# Fitting a minibinder to a plant S-protein homolog

A phenylalanine sat on a strand in the middle of the binding site, an aromatic ring among leucine, tyrosine and lysine side chains. It belonged to the target, the S-protein homolog 5-like protein of Prosopis cineraria. The binder was a 63-residue miniprotein with three helices. All structures and changes in binding described here were computed, not measured.

Target sequence: MEPLILLLLAWATLIVERHEALFLFPGVPPKTIVQIINNITDPPQDLTLHCKSKDDDLGEHTISVGGKYEFIFRPNVLKPVTLFFCNFRWPSDTSFHYFDIYIQKRDEDSCLDKDVTLCYWKIWKGGACKYDKDLKTYTNCYPWNPAPAIVASSVINTSFI

Starting binder: MKKRKFGNFPEDDPFYRYALVRAAQAYLRGDEDAVEALLQGDPDEEDEELIREAAEEILEAEQ

In silico complex, binder last:
């Protein structure tokens, strides 16, 4: 048996195993980029944001009006449970404004789908507007998530009392 | 004194209250997938207890 034939057979076996592994895995989603643009324009102000997921703390960032903050990740391949949430504040309103900037079930099919998934957001005083890929404008708008005033009462205080 | 946590959020994290309220709201509407997404996994027993307590407060406030 020629060594070249054995190498070709081994290589073909590796190709088949990789092909079968691809069929056995749920699909690997492309990388996702979330872009957040400061659109606080009345008056123009710096936007301070802080985004987290269960396992990631992306840190606090301050961006000027028209500026952007981006982050990259690969969504969960087994279940559509990837979630990033942020708080936002600006000088004229220093309270925390909360929004879920990425919810896999909401977003993975509605963002721009190119070589990577591109989820574009503009932040304004009333909430967040997502770029609509069909209308090609930032017209898919969401208000801030409700304030946690109810939970700010006694339930989540320290338990030393 | 033991510091309380919800998921990976210690109680002095600004996200502690946010995450807990959102999980409690999802629990009240029966949306288990939303709770899993918020915690990116199954809640443990301590998380479940906090969620139930927060859900009771939400229901009381709505009445």
């Amino acid at each position: 048996m020629e060594p070249l034939i054995l190498l070709l057979l081994a290589w073909a076996t590796l190709i088949v195993e990789r092909h079968e592994a691809l069929f056995l895995f749920p699909g690997v989603p492309p990388k996702t980029i979330v872009q957040i643009i400061n659109n606080i324009t009345d008056p123009p102000q710096d936007l301070t944001l802080h985004c987290k997921s269960k396992d990631d703390d992306l840190g606090e960032h301050t961006i000027s009006v028209g500026g952007k903050y981006e982050f990259i990740f690969r969504p969960n391949v087994l279940k559509p449970v990837t979630l990033f949430f942020c708080n936002f504040r600006w000088p004229s309103d220093t309270s925390f404004h909360y929004f879920d900037i990425y919810i896999q079930k909401r977003d993975e099919d509605s963002c721009l789908d190119k070589d990577v998934t591109l989820c574009y957001w503009k932040i304004w005083k009333g909430g967040a507007c997502k770029y609509d890929k069909d209308l090609k404008t930032y017209t898919n708008c969401y208000p801030w998530n409700p304030a946690p005033a109810i939970v700010a009462s006694s339930v989540i205080n320290t338990s030393f009392i | 004194m033991k510091k309380r946590k919800f998921g990976n959020f210690p109680e002095d994290d600004p996200f502690y209250r946010y995450a807990l309220v959102r999980a409690a709201q999802a629990y009240l509407r029966g949306d288990e997938d939303a709770v899993e997404a918020l915690l990116q996994g199954d809640p443990d027993e301590e998380d479940e207890e906090l969620i139930r307590e927060a859900a009771e407060e939400i229901l009381e406030a709505e009445q």

In the starting model, the binder's first helix laid Phe15 and Tyr18 against that phenylalanine, target Phe85, and against target Tyr98. Its second helix met target Val81 and Leu83, while its third reached the target's C-terminal stretch. Each trial made several replacements in the best design so far, called the parent.

## Trial 1: Glu36Asp + Glu53Ala

The Glu36Asp + Glu53Ala replacements were predicted to boost affinity for the target. In helix 2, the shorter Asp36 gave up a salt bridge to target Lys79, and its backbone formed a hydrogen bond to target Lys54. In helix 3, Ala53 settled against target Val155, a nonpolar side chain that the glutamate had only grazed. Either change could have helped, and the variant became the parent.

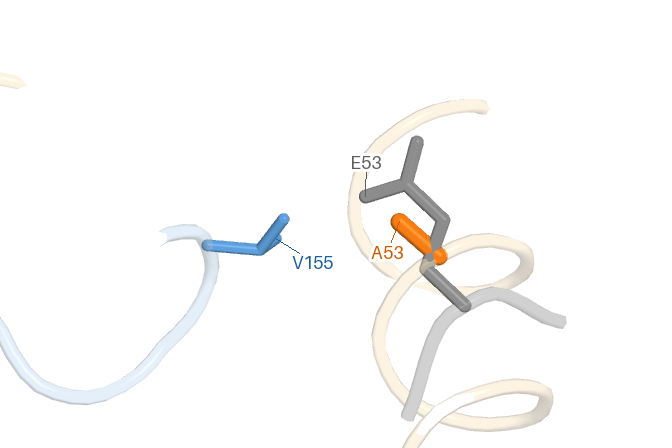
Glu53Ala beside target Val155, with the old side chain in gray, the new one in orange and the target in blue. The close-ups each come from a single predicted structure, whose polar contacts are dashed; the description keeps to bonds found in a majority of the models.

## Trial 2: Gln40Pro + Asp44Ser + Ala53Glu

By the model's reckoning, Gln40Pro + Asp44Ser + Ala53Glu made a far stronger binder than the parent. Loop residue Gln40 had hydrogen bonded to the backbone of target Ser53 and Asp56, whereas proline only brushed target Lys54 and Asp55. Neither Ser44 nor the restored Glu53 held a lasting contact.

The binder shifted, however. Its Asn8 found the backbone of target Lys54, and its Asp33 gained a salt bridge to target Lys105. Proline may have stiffened the loop in a useful shape, though its effect was not isolated. All three replacements were carried forward.

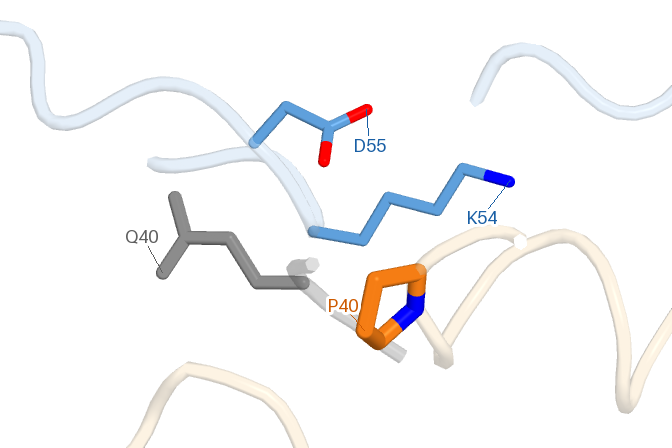
Gln40Pro near target Lys54 and Asp55, with the old binder laid onto the new pose.

## Trial 3: Asp13Glu + Phe15Tyr

The Asp13Glu + Phe15Tyr variant was expected to bind less tightly than the parent. Glu13 kept the salt bridge to target Lys52 but came close to the like charge of target Asp57. Tyr15 added hydrogen bonds to the backbone of target His50, Phe85 and Asn87, yet the binder moved and its Pro14 lost a backbone hydrogen bond to target Tyr98. Charge repulsion or the need to accommodate a hydroxyl may have outweighed the new bonds. The parent stayed.

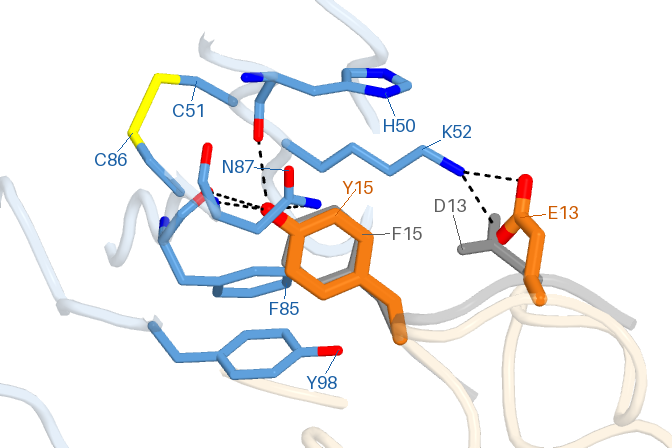
Phe15Tyr and Asp13Glu among target His50, Lys52, Phe85, Asn87 and Tyr98.

## Trial 4: Arg17Lys + Leu38Ala + Ala54Pro

The computed binding outlook for Arg17Lys + Leu38Ala + Ala54Pro was strongly negative. Lys17 rested on target Pro148 just as arginine had, but trimming Leu38 in helix 2 removed its hydrophobic contact with target Leu83. Binder Asp33 also lost its salt bridge to target Lys79. Pro54 stayed clear of the target, although proline, lacking a backbone NH, could have disturbed helix 3. Nothing was kept.

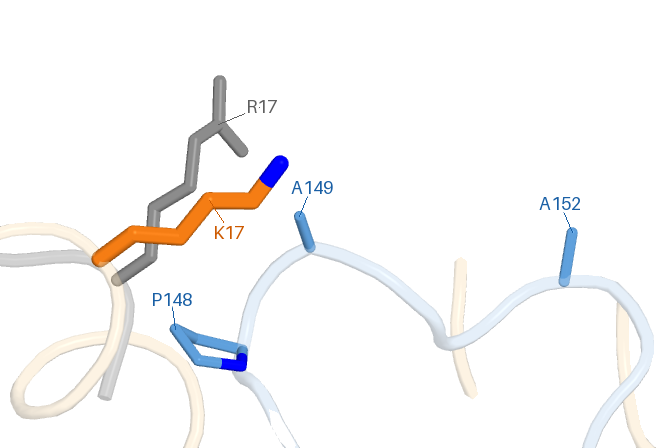
Arg17Lys beside target Pro148, Ala149 and Ala152.

## Trial 5: Phe15Leu + Ala37Lys + Ala61Asp

Predicted affinity after Phe15Leu + Ala37Lys + Ala61Asp stood far below the parent's. Leu15 still reached target Lys52, Phe85 and Tyr98 but no longer His50, Cys86 or Asn87, suggesting that it underfilled the ring's pocket. Lys37 brought a charge to the nonpolar target pair Val81 and Leu83, and Asp61 gave up alanine's contact with target Val155. Any of these could have hurt, and the variant was dropped.

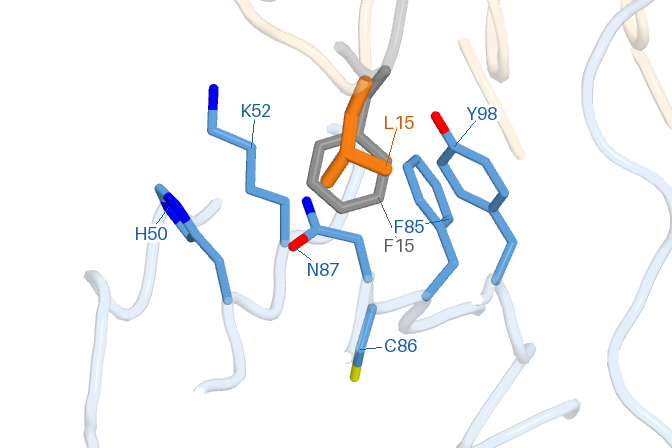
Phe15Leu among target His50, Lys52, Phe85, Cys86, Asn87 and Tyr98.

## Trial 6: Tyr18Phe + Gln25Glu + Asp36Phe

Tyr18Phe + Gln25Glu + Asp36Phe severely compromised modelled affinity. The ring at binder position 18 stayed against target Phe85 and Tyr98, but without its hydroxyl it lost the hydrogen bonds to target Asp100 and Asn145. Phe36 forfeited both the bond to target Lys54 and the salt bridge that Asp36 by now made with target Lys79. Binder position 25 had little contact to lose. The missing polar links were a plausible cause, and the parent remained.

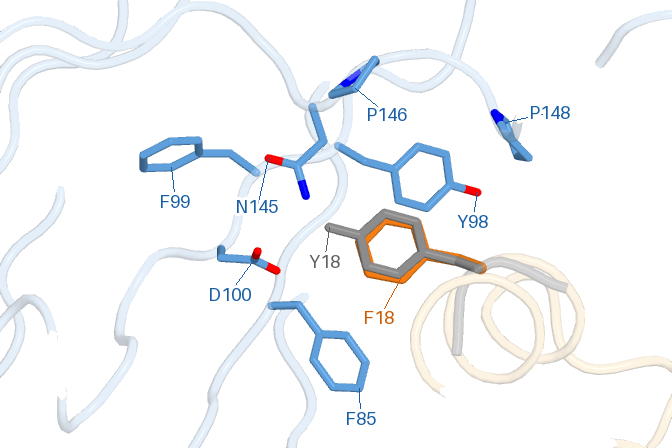
Tyr18Phe with target Phe85, Tyr98, Asp100, Asn145 and Pro148.

## Trial 7: Ala37Leu + Ile58Asn

The model rated Ala37Leu + Ile58Asn a far weaker binder than the parent. Leu37 touched target Val81 and Leu83 as alanine had, but the pose changed and binder Asp33 stopped packing against target Val81 and Lys105. The extra bulk may have displaced helix 2. Binder position 58 had no regular target contact before or after, so a polar asparagine there might instead have unsettled the binder's own fold. Both were discarded.

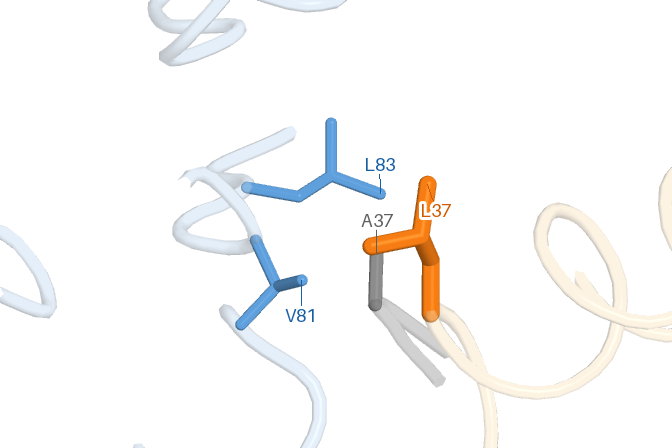
Ala37Leu against target Val81 and Leu83.

## Trial 8: Pro14Ser + Gln25Asn + Glu57Arg

The Pro14Ser + Gln25Asn + Glu57Arg variant was predicted to bind more tightly than the parent. Just before helix 1, Ser14 preserved proline's contact with target Phe96 and its backbone hydrogen bond to target Tyr98. Asn25 lost a glancing touch on target Asn157, and binder position 57 had no stable partner either way. The contacts did not explain the gain. This variant became the parent.

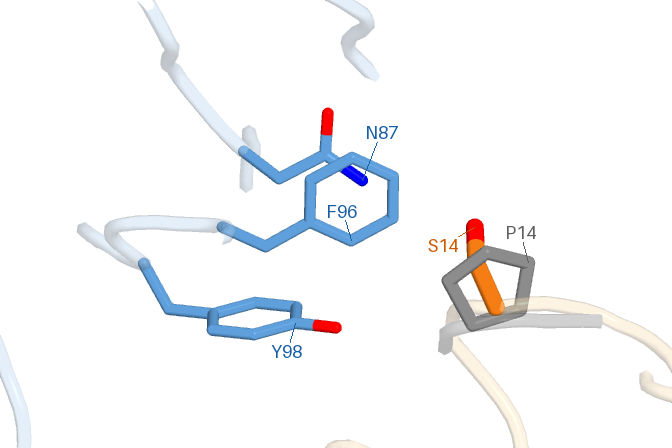
Pro14Ser beside target Asn87, Phe96 and Tyr98.

## Trial 9: Arg4Met + Phe15Arg + Leu38Ile

For Arg4Met + Phe15Arg + Leu38Ile, the predicted outlook was much poorer than for the parent. The binder could not be placed reliably, so its new contacts were unknown. Arg4 had been off the interface, while Phe15 and Leu38 had both leaned on target Phe85. Putting a flexible, charged arginine in an aromatic ring's place beside target Lys52 was a likely problem, though the other replacements may have contributed. The parent was retained.

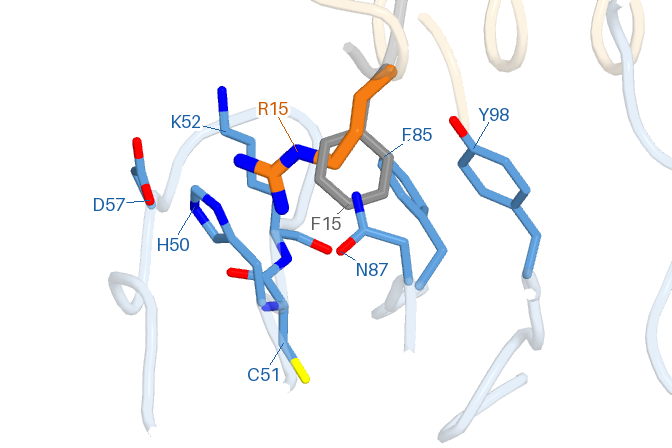
Phe15Arg near target His50, Lys52, Asp57, Phe85 and Tyr98, with the variant laid onto the earlier design's pose.

## Trial 10: Ser14Asn + Asp36Arg + Glu53Arg

Computed affinity after Ser14Asn + Asp36Arg + Glu53Arg stood about level with the parent's. Asn14 kept serine's contacts, and Arg53 merely skimmed target Ser159. Arg36 lost the bond to target Lys54 and faced target Lys79 with a like charge. That looked costly, so either those links were dispensable or the other replacements compensated. The parent stayed.

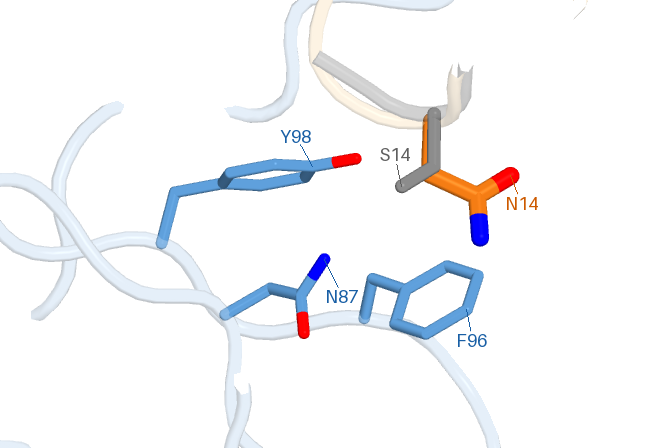
Ser14Asn beside target Asn87, Phe96 and Tyr98.

## Trial 11: Ala54Pro + Ile58Val

The Ala54Pro + Ile58Val replacements sharply reduced predicted affinity. Val58 gained packing against target Ala152, and Pro54 stayed off the target. Yet over in helix 1, Arg17 lost its packing against target Pro148, as did Tyr18 against target Asn145. A proline distorting helix 3 would fit both this result and trial 4, although it was never tried alone. Neither replacement was kept.

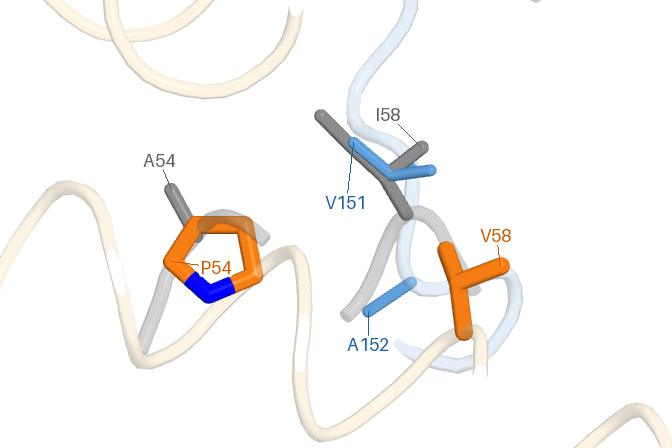
Ile58Val and Ala54Pro with target Val151 and Ala152, the old binder laid onto the new pose.

## Trial 12: Arg4Tyr + Pro40Phe

By the model's estimate, Arg4Tyr + Pro40Phe gave a much weaker binder than the parent. Binder position 4 remained out of contact. Phe40 made more contact than proline had, lying against target Lys52, Lys54 and Phe85, but binder Asp36 and Leu39 lost their backbone hydrogen bonds to target Lys54. The loop's shape may have mattered more than the added packing. The variant was set aside.

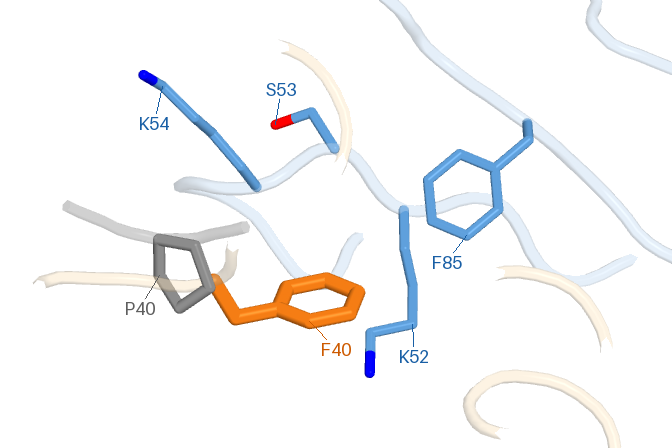
Pro40Phe with target Lys52, Ser53, Lys54 and Phe85, the old binder laid onto the new pose.

## Trial 13: Tyr18Phe + Asp36Phe + Leu38Phe

The Tyr18Phe + Asp36Phe + Leu38Phe variant was expected to bind far less tightly than the parent. Phe38 retained leucine's contacts with target Leu83 and Phe85. As in trial 6, Phe18 could not hydrogen bond to target Asp100 and Asn145, and Phe36 lost aspartate's polar links. Since trial 10 had tolerated losing Asp36, the missing hydroxyl was the stronger suspect, though a bulky ring at position 36 could have carried its own cost. The parent held.

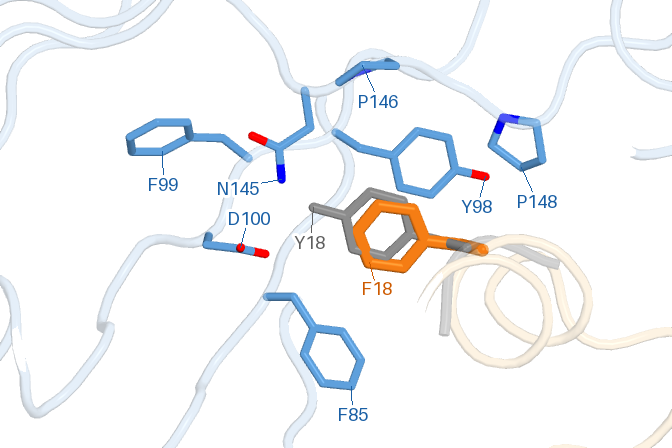
Tyr18Phe among target Phe85, Tyr98, Asp100 and Asn145.

## Trial 14: Asp13Gln + Ser14Gln + Ala37Ser

The modelled binding outlook for Asp13Gln + Ser14Gln + Ala37Ser was negative. Neutral Gln13 could not keep the salt bridge to target Lys52, and Gln14 stayed on target Phe96 but lost the backbone bond to target Tyr98. Ser37 kept alanine's contacts while bringing a hydroxyl to a nonpolar patch. A looser hold by the loop before helix 1 may explain the decline. None was carried forward.

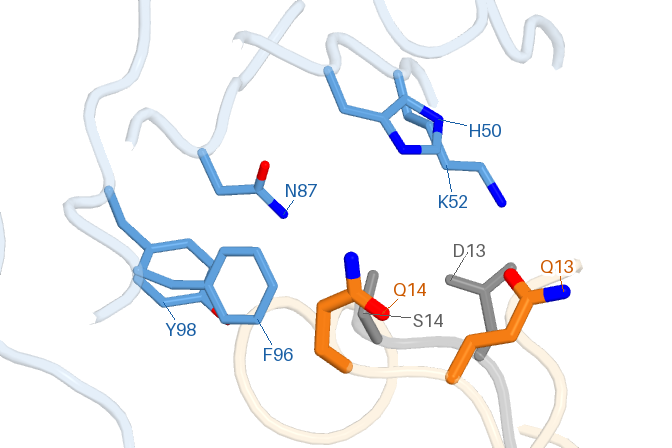
Ser14Gln and Asp13Gln with target His50, Lys52, Asn87, Phe96 and Tyr98.

## Trial 15: Phe15Tyr + Tyr18Ser + Ala54Leu

After Phe15Tyr + Tyr18Ser + Ala54Leu, predicted affinity lay far below the parent's. Little Ser18 kept none of tyrosine's contacts. Tyr15 again made new hydrogen bonds, and again the binder shifted and its residue 14 lost the bond to target Tyr98. Leu54 picked up target Val155 and Phe160, but contacts on that tail apparently could not repay the losses at the centre. The parent was unchanged.

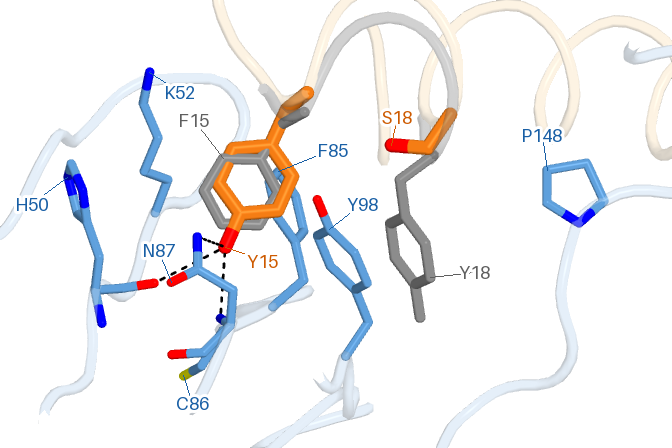
Phe15Tyr and Tyr18Ser with target His50, Lys52, Phe85, Asn87, Tyr98 and Pro148.

## Trial 16: Asp36Glu + Pro40Gln + Arg57Glu

Asp36Glu + Pro40Gln + Arg57Glu, each a return to the starting residue, greatly compromised computed affinity. Glu36 kept aspartate's links, Gln40 hydrogen bonded to target Asp55, and Glu57 lay against target Val151 and Ala152. Elsewhere, binder Tyr18 lost packing with target Asn145, and binder Asp33 its salt bridge to target Lys79. The local contacts did not explain the drop, though losing proline's rigidity would fit trials 2 and 12. The reversions were rejected.

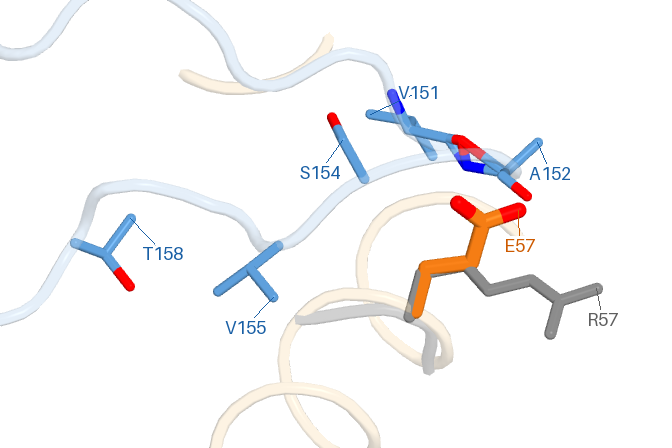
Arg57Glu near target Val151, Ala152, Ser154, Val155 and Thr158.

## Trial 17: Ser14Ala + Ala37Pro

The model judged Ser14Ala + Ala37Pro a weaker binder than the parent. Both positions kept their target partners, but in helix 2, Asp33 came off target Val81 and Asp36 lost its backbone bond to target Lys54. Proline may have strained that helix and moved its neighbours. The parent stayed.

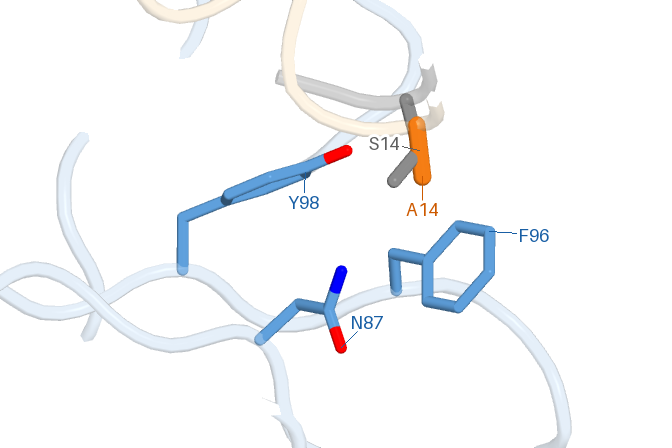
Ser14Ala beside target Asn87, Phe96 and Tyr98.

## What this target wants from a binder

The best design came from trial 8. It carried Pro14Ser + Gln25Asn + Glu36Asp + Gln40Pro + Asp44Ser + Glu57Arg and was predicted to bind far better than the start, with a confidently modelled interface.

Final binder: MKKRKFGNFPEDDSFYRYALVRAANAYLRGDEDAVDALLPGDPSEEDEELIREAAERILEAEQ

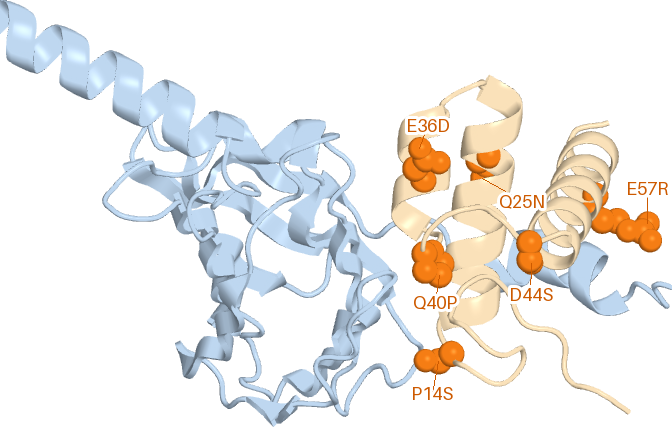
The final complex, with the target in pale blue, the binder in pale orange and side chains that differ from the start as orange spheres.

The predictions favored an aromatic pair on helix 1: Phe15 filling the pocket by target Phe85, and Tyr18 offering its hydroxyl to target Asp100 and Asn145. On helix 2, they favored a small Ala37 and a hydrophobic Leu38 over target Val81, Leu83 and Phe85. Around this core, binder Asp13 paired with target Lys52, binder Asp33 with target Lys79 and Lys105, and binder Arg22 with target Asp100, though Asp33 and Arg22 were never varied. Proline was preferred at binder position 40, perhaps for shaping the loop beside target Lys54, while positions 14 and 36 allowed some variety.

Because replacements always came in groups, these preferences remain inferences. Taken together, the predictions argued against altering either aromatic residue, shrinking Leu38, adding bulk or polarity at position 37, or putting proline in helix 2 or 3. They also favored preserving the binder's backbone hydrogen bonds over collecting new side-chain contacts at their expense.